A protein surface that mixes charged side chains with greasy ones sets a binder a chemical problem: it must cover the nonpolar parts without leaving buried polar groups short of partners. The site here, formed from helices, strands and loops, is such a surface. It belongs to YhbS, a predicted N-acetyltransferase from Eubacteriales, and the sequence may represent just one domain. The binder is an antibody Fv.

Target: MTVISGLSTVIRKHDKEKQMVTIKEERVSAAEYIDFLKRTDLGSQYPKERFEQRIEKLVRNVSISLIARNGEGLIVGALFGLTDFCYWLYITDLGVDRNYERQGIATRLMKTAHEIAGGEKDIAVYLIANEDAVPFYEKIGMKKANDVMQYNHIEWTEWTVE

Starting design: VH: EVQLVESGGGLVQPGGSLRLSCAASGFDFEYNAMSWVRQAPGKGLEWVSLIYSEGVTNYADSVKGRFIISRDNSKNTLYLQMNSLRAEDTAVYYCARLRPPRQFDVWGQGTTVTVSS VL: DIQLTQSPSFLSASVGDRVTITCRASQGNSNPSAWYQQKPGKAPKLLIYGASSLESGVPSRFSGSGSGTEFKLTISSLQPEDFATYYCQQALSPSSLTFGQGTRLEIK

Nothing here is measured: the structures are predictions, and each outcome comes from comparing modelled interfaces. Binder residues carry H: or L: for the heavy or light chain, and unprefixed residues are the target's. Numbering runs sequentially along each chain. The starting design, which the model cannot place on the target with confidence, is the current lead at the outset.

What happens when H:Y52D in CDR-H2 is combined with L:P94L in CDR-L3? The variant is less likely to bind, by the model. An aromatic ring becomes a small acid, and a rigid proline becomes a more flexible leucine. Neither design has a reliable pose, so contacts cannot explain the result, and the effects of the two edits cannot be separated.

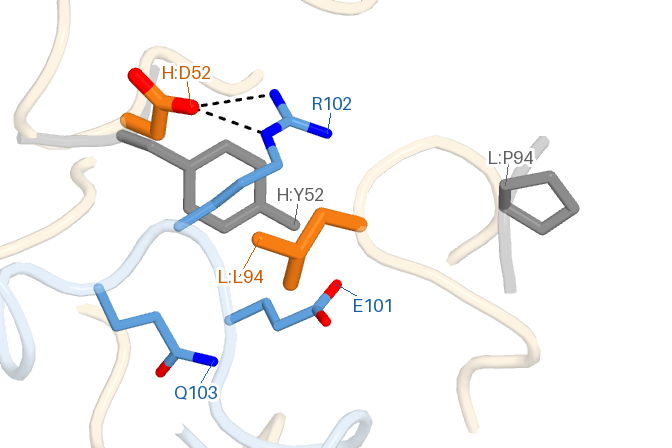
H:Y52D and L:P94L near Glu101, Arg102 and Gln103, with the old binder laid onto the new pose, old side chains in gray, new ones in orange and target residues in blue. In every panel, a dashed line is a polar contact in that particular model; only those that persist from model to model count as bonds in the text.

How does H:R102Y, in CDR-H3, fare on its own? The model rates it less likely to bind than the starting design. Tyrosine keeps a large side chain but gives up the positive charge. The placement stays uncertain, so no particular lost contact can be named.

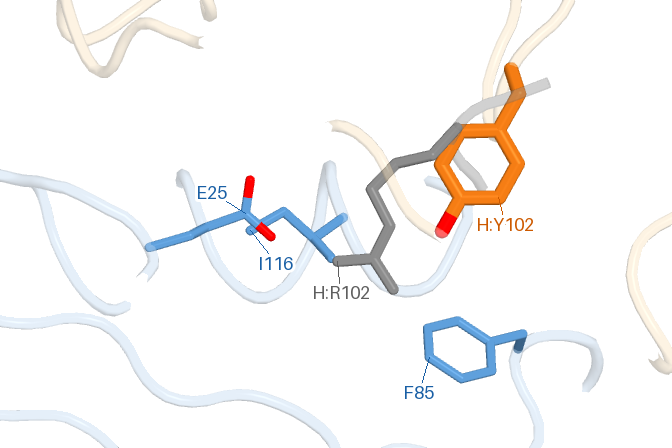
H:R102Y with Glu25, Phe85 and Ile116.

What about H:R102T at the same position? Binding is again predicted to be less likely, and the pose remains unresolved. Threonine is small and tyrosine large, yet both trail arginine, which suggests that its charge or its flexible reach matters more than bulk.

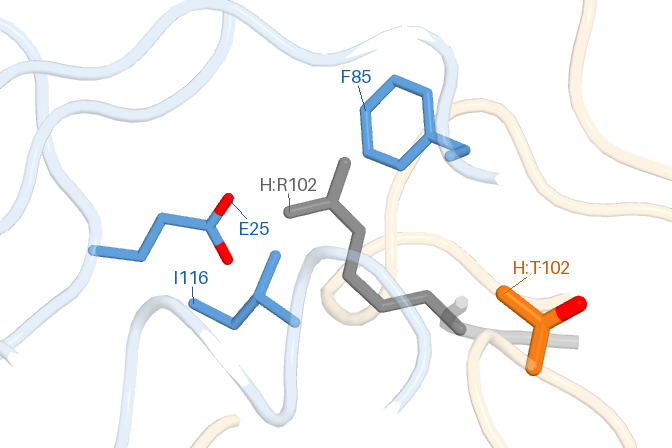
H:R102T with Glu25, Phe85 and Ile116.

What does H:V56I do in CDR-H2? It makes binding less likely, by the model. Isoleucine keeps valine's branching and adds just one carbon. Space may be limited here, though without a dependable pose that is only a guess.

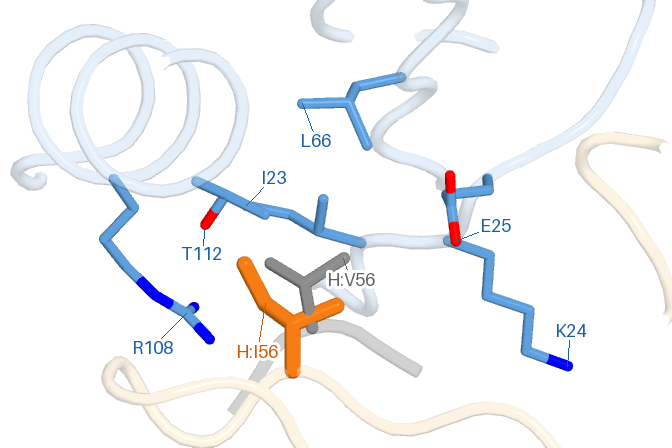
H:V56I with Ile23, Lys24, Glu25, Leu66, Arg108 and Thr112.

And H:V56L together with H:Y31P in CDR-H1? This pair is also less likely to bind in the model, which still finds no convincing placement. The result fits a preference for valine over larger aliphatic residues, but the new proline removes a ring and constrains the backbone, and could equally be responsible.

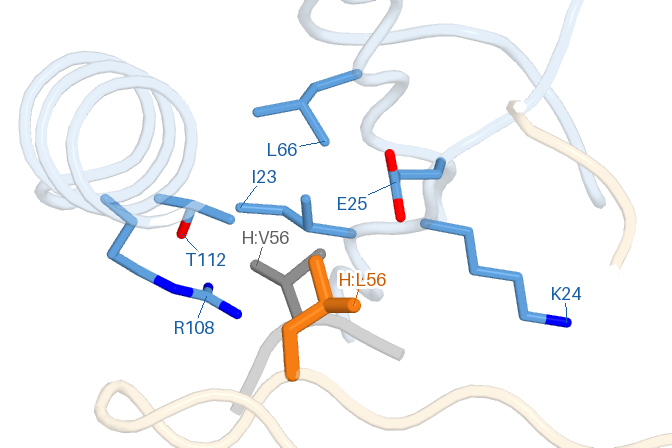
H:V56L with Ile23, Lys24, Glu25, Leu66, Arg108 and Thr112.

How does L:P94V, in CDR-L3, compare with the starting design? It is more likely to bind, by the model, and becomes the current lead. A confident pose appears, with L:Val94 nestled against Glu26, Arg27, Ile64 and Ser65. A compact hydrophobic group plausibly suits Ile64 and the carbon stems of its charged neighbours, and removing proline may also let the loop adjust. The earlier leucine here came with H:Y52D, so it offers no clean comparison.

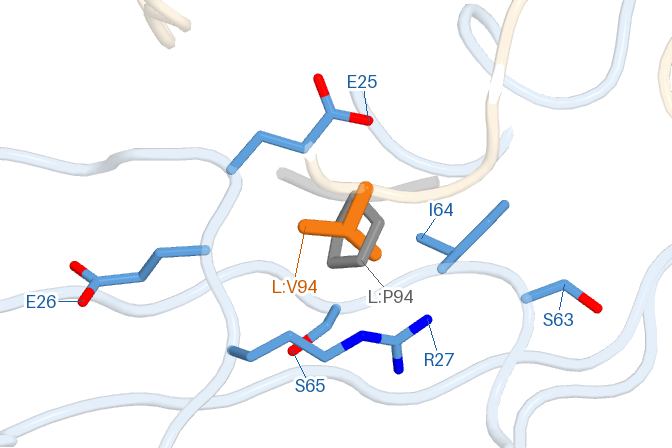
L:P94V with Glu25, Glu26, Arg27, Ser63, Ile64 and Ser65.

What follows from H:N58R in CDR-H2 and H:P101L in CDR-H3? The model finds the variant far less likely to bind than the current lead. In the lead, H:Asn58 lies against Glu25 and hydrogen-bonds to it, while H:Pro101 rests on Phe85. After the edits, the pose is no longer trustworthy. Arginine complements glutamate in charge but may be too long for this spot, and leucine cannot brace a loop as proline does. Either could account for the loss.

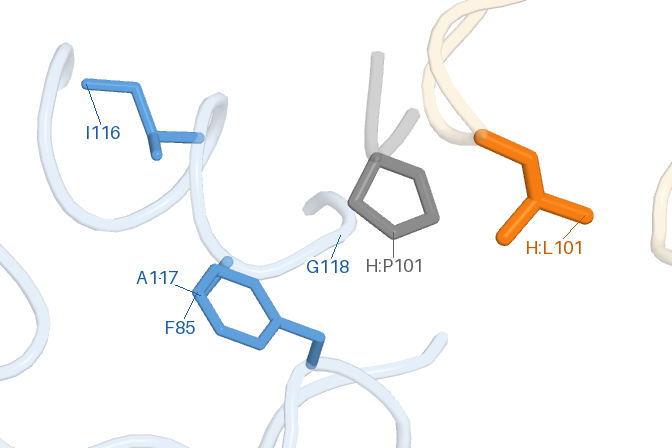
H:P101L with Phe85, Ile116, Ala117 and Gly118.

What if H:T57D in CDR-H2 accompanies H:P101M? Binding becomes less likely, by the model, and the placement turns uncertain. In the lead, the backbone of H:Thr57 hydrogen-bonds to the backbones of Ile23 and Glu25, as neighbouring strands do. Aspartate could make the same bonds in principle, but it favours strand geometry less than threonine and brings negative charge near Glu25. Methionine also replaces the proline beside Phe85, so the cause remains open.

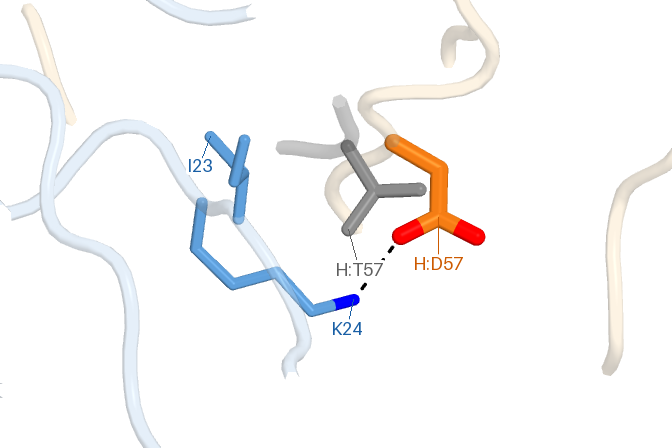
H:T57D with Ile23 and Lys24.

Where do H:T57W, H:N58S and H:P101Y together leave the design? They leave it far less likely to bind, according to the model, with no settled pose. The edits alter the residue that pairs with the target strand, shorten a hydrogen-bond partner of Glu25 and put a bulky ring where proline met Phe85. Every replacement of H:Pro101 has fared worse, but always alongside CDR-H2 edits, so its own importance is unproven.

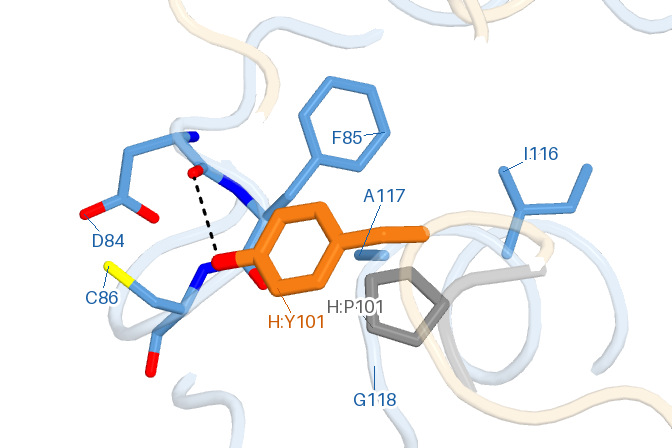
H:P101Y with Asp84, Phe85, Cys86, Ile116, Ala117 and Gly118.

What is the effect of H:G55A in CDR-H2, H:R102K in CDR-H3 and L:S30I in CDR-L1? The variant is about as likely to bind as the current lead, by the model, and is not carried forward. Lysine preserves arginine's salt bridge with Glu25, supporting the inference that the earlier tyrosine and threonine lacked a useful positive charge. H:Ala55 only grazes Arg108, as glycine did, and L:Ile30 loses serine's faint contact with Phe85. Elsewhere, H:Asn58 gains a hydrogen bond to the backbone of Glu25, while H:Thr57 loses its own and L:Pro32 slips off Phe85. These shifts may roughly cancel.

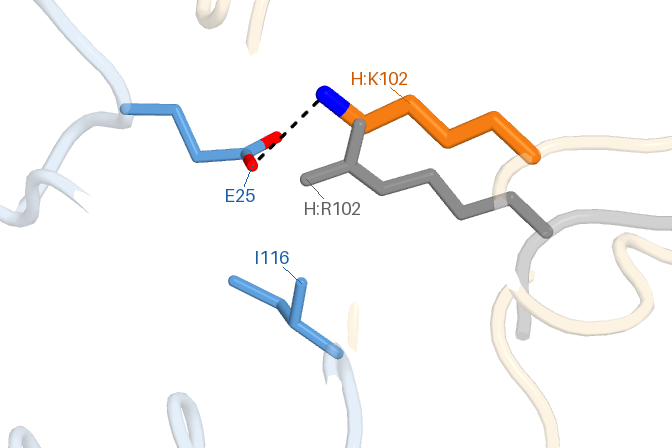
H:R102K with Glu25 and Ile116.

How do H:S53T in CDR-H2, L:N31I in CDR-L1 and L:L97I in CDR-L3 fare? By the model, this variant is more likely to bind, and it takes over as the current lead. H:Thr53 keeps serine's backbone and side-chain hydrogen bonds to Glu115 and now presses against it too, presumably through the added methyl group. L:Ile31 sits against Phe85, which asparagine only brushed, giving the aromatic ring a nonpolar partner. Neither leucine nor isoleucine at L:97 makes lasting contact. L:Ser93 also settles against Ser63, while L:Pro32 leaves Phe85. The added packing is a plausible explanation, but no single edit can take the credit.

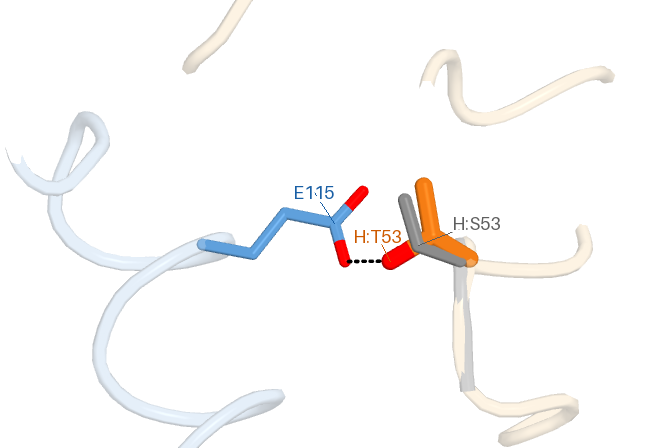
H:S53T with Glu115.

What comes of pairing H:Y52A with H:R102Y? The prediction is that binding is far less likely. In the current lead, H:Tyr52 hydrogen-bonds to Glu25 and lies across Glu25, Thr112, Glu115 and Ile116, spanning strand and helix, while H:Arg102 forms its salt bridge with Glu25. Alanine can supply neither the ring nor the hydroxyl, and the new tyrosine has no charge. Glu25 probably loses both partners, and the model can no longer place the binder reliably.

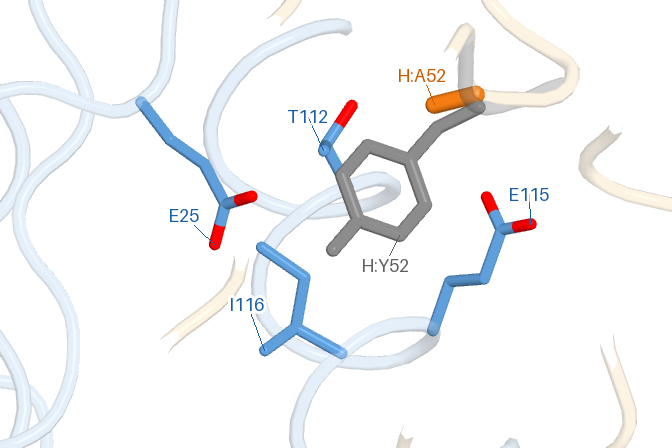
H:Y52A with Glu25, Thr112, Glu115 and Ile116, the variant laid onto the earlier design's pose.

What about H:L50V, H:Y52E and H:Y59A, all in CDR-H2? The variant is far less likely to bind, by the model, and its pose is uncertain. In the lead, H:Leu50 only skims Glu25 and H:Tyr59 has no consistent target contact, which makes H:Y52E the main suspect: it removes the ring and would put an acid near Glu25 and Glu115. The other edits could still disturb the antibody's own structure.

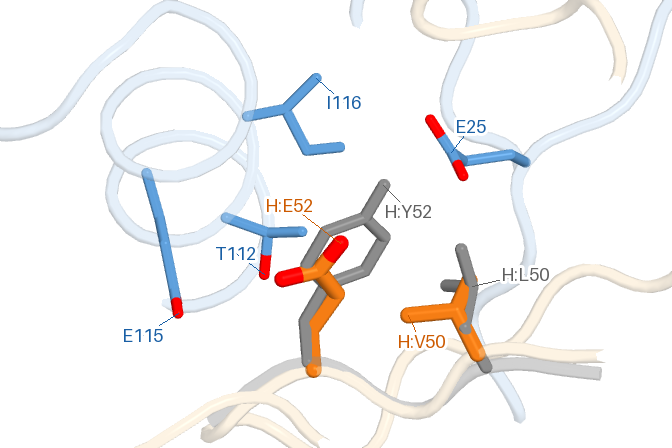
H:Y52E and H:L50V with Glu25, Thr112, Glu115 and Ile116.

What happens with H:E54L in CDR-H2 and L:S96G in CDR-L3? The model judges the variant more likely to bind, making it the current lead. H:Glu54 lay against Lys111 and hydrogen-bonded to Arg108 through its backbone, without forming a salt bridge to either. Leucine keeps that bond and lies against both residues, probably exploiting their long carbon stems. Position L:96 stays clear of the target, though glycine may alter the loop, and L:Ser93 loses its packing against Ser63. The two edits share the result.

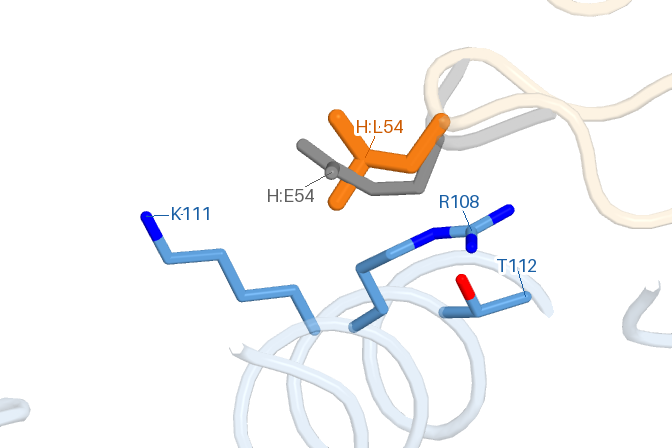
H:E54L with Arg108, Lys111 and Thr112.

This variant is the best overall. It carries H:S53T, H:E54L, L:N31I, L:P94V, L:S96G and L:L97I, has a confidently predicted interface, and is far more likely to bind than the starting design, by the model.

Final design: VH: EVQLVESGGGLVQPGGSLRLSCAASGFDFEYNAMSWVRQAPGKGLEWVSLIYTLGVTNYADSVKGRFIISRDNSKNTLYLQMNSLRAEDTAVYYCARLRPPRQFDVWGQGTTVTVSS VL: DIQLTQSPSFLSASVGDRVTITCRASQGNSIPSAWYQQKPGKAPKLLIYGASSLESGVPSRFSGSGSGTEFKLTISSLQPEDFATYYCQQALSVSGITFGQGTRLEIK

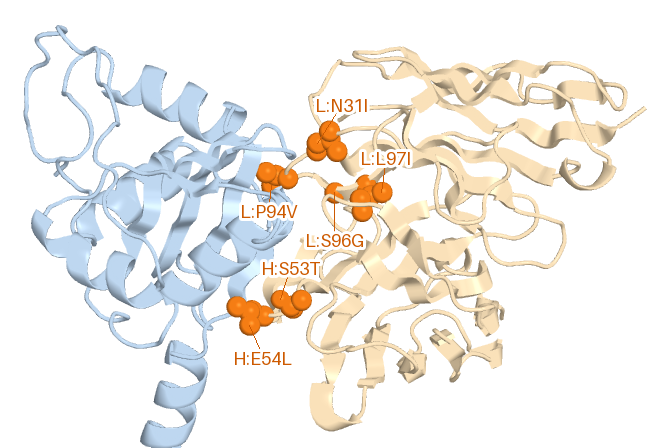
The final complex, with the target in pale blue, the binder in pale orange and side chains that differ from the start as orange spheres.

The predictions favor a binder that surrounds Glu25 with partners: H:Tyr52 and H:Asn58 for hydrogen bonds, and a long positive side chain at H:102. CDR-H2 carries much of the interface. H:Thr57 pairs with the target strand through its backbone, the small H:Val56 fits against Ile23, Lys24 and Thr112, and the ring of H:Tyr52 reaches the helix. There, the favored design offers Glu115 a small hydroxyl residue at H:53, and offers Arg108 and Lys111 an aliphatic one at H:54.

Around this core, the predictions favor compact nonpolar contacts: L:Val94, the only gain isolated to a single edit, beside Ile64, L:Ile31 on Phe85 and H:Pro100 on Gly118. L:Ser93 adds a hydrogen bond to the backbone of Ser63. They argue against removing the charge at H:102 or enlarging H:56. Less conclusively, because those edits came in groups, they also discourage small or acidic residues at H:52 and replacements of H:Thr57, H:Asn58 or H:Pro101.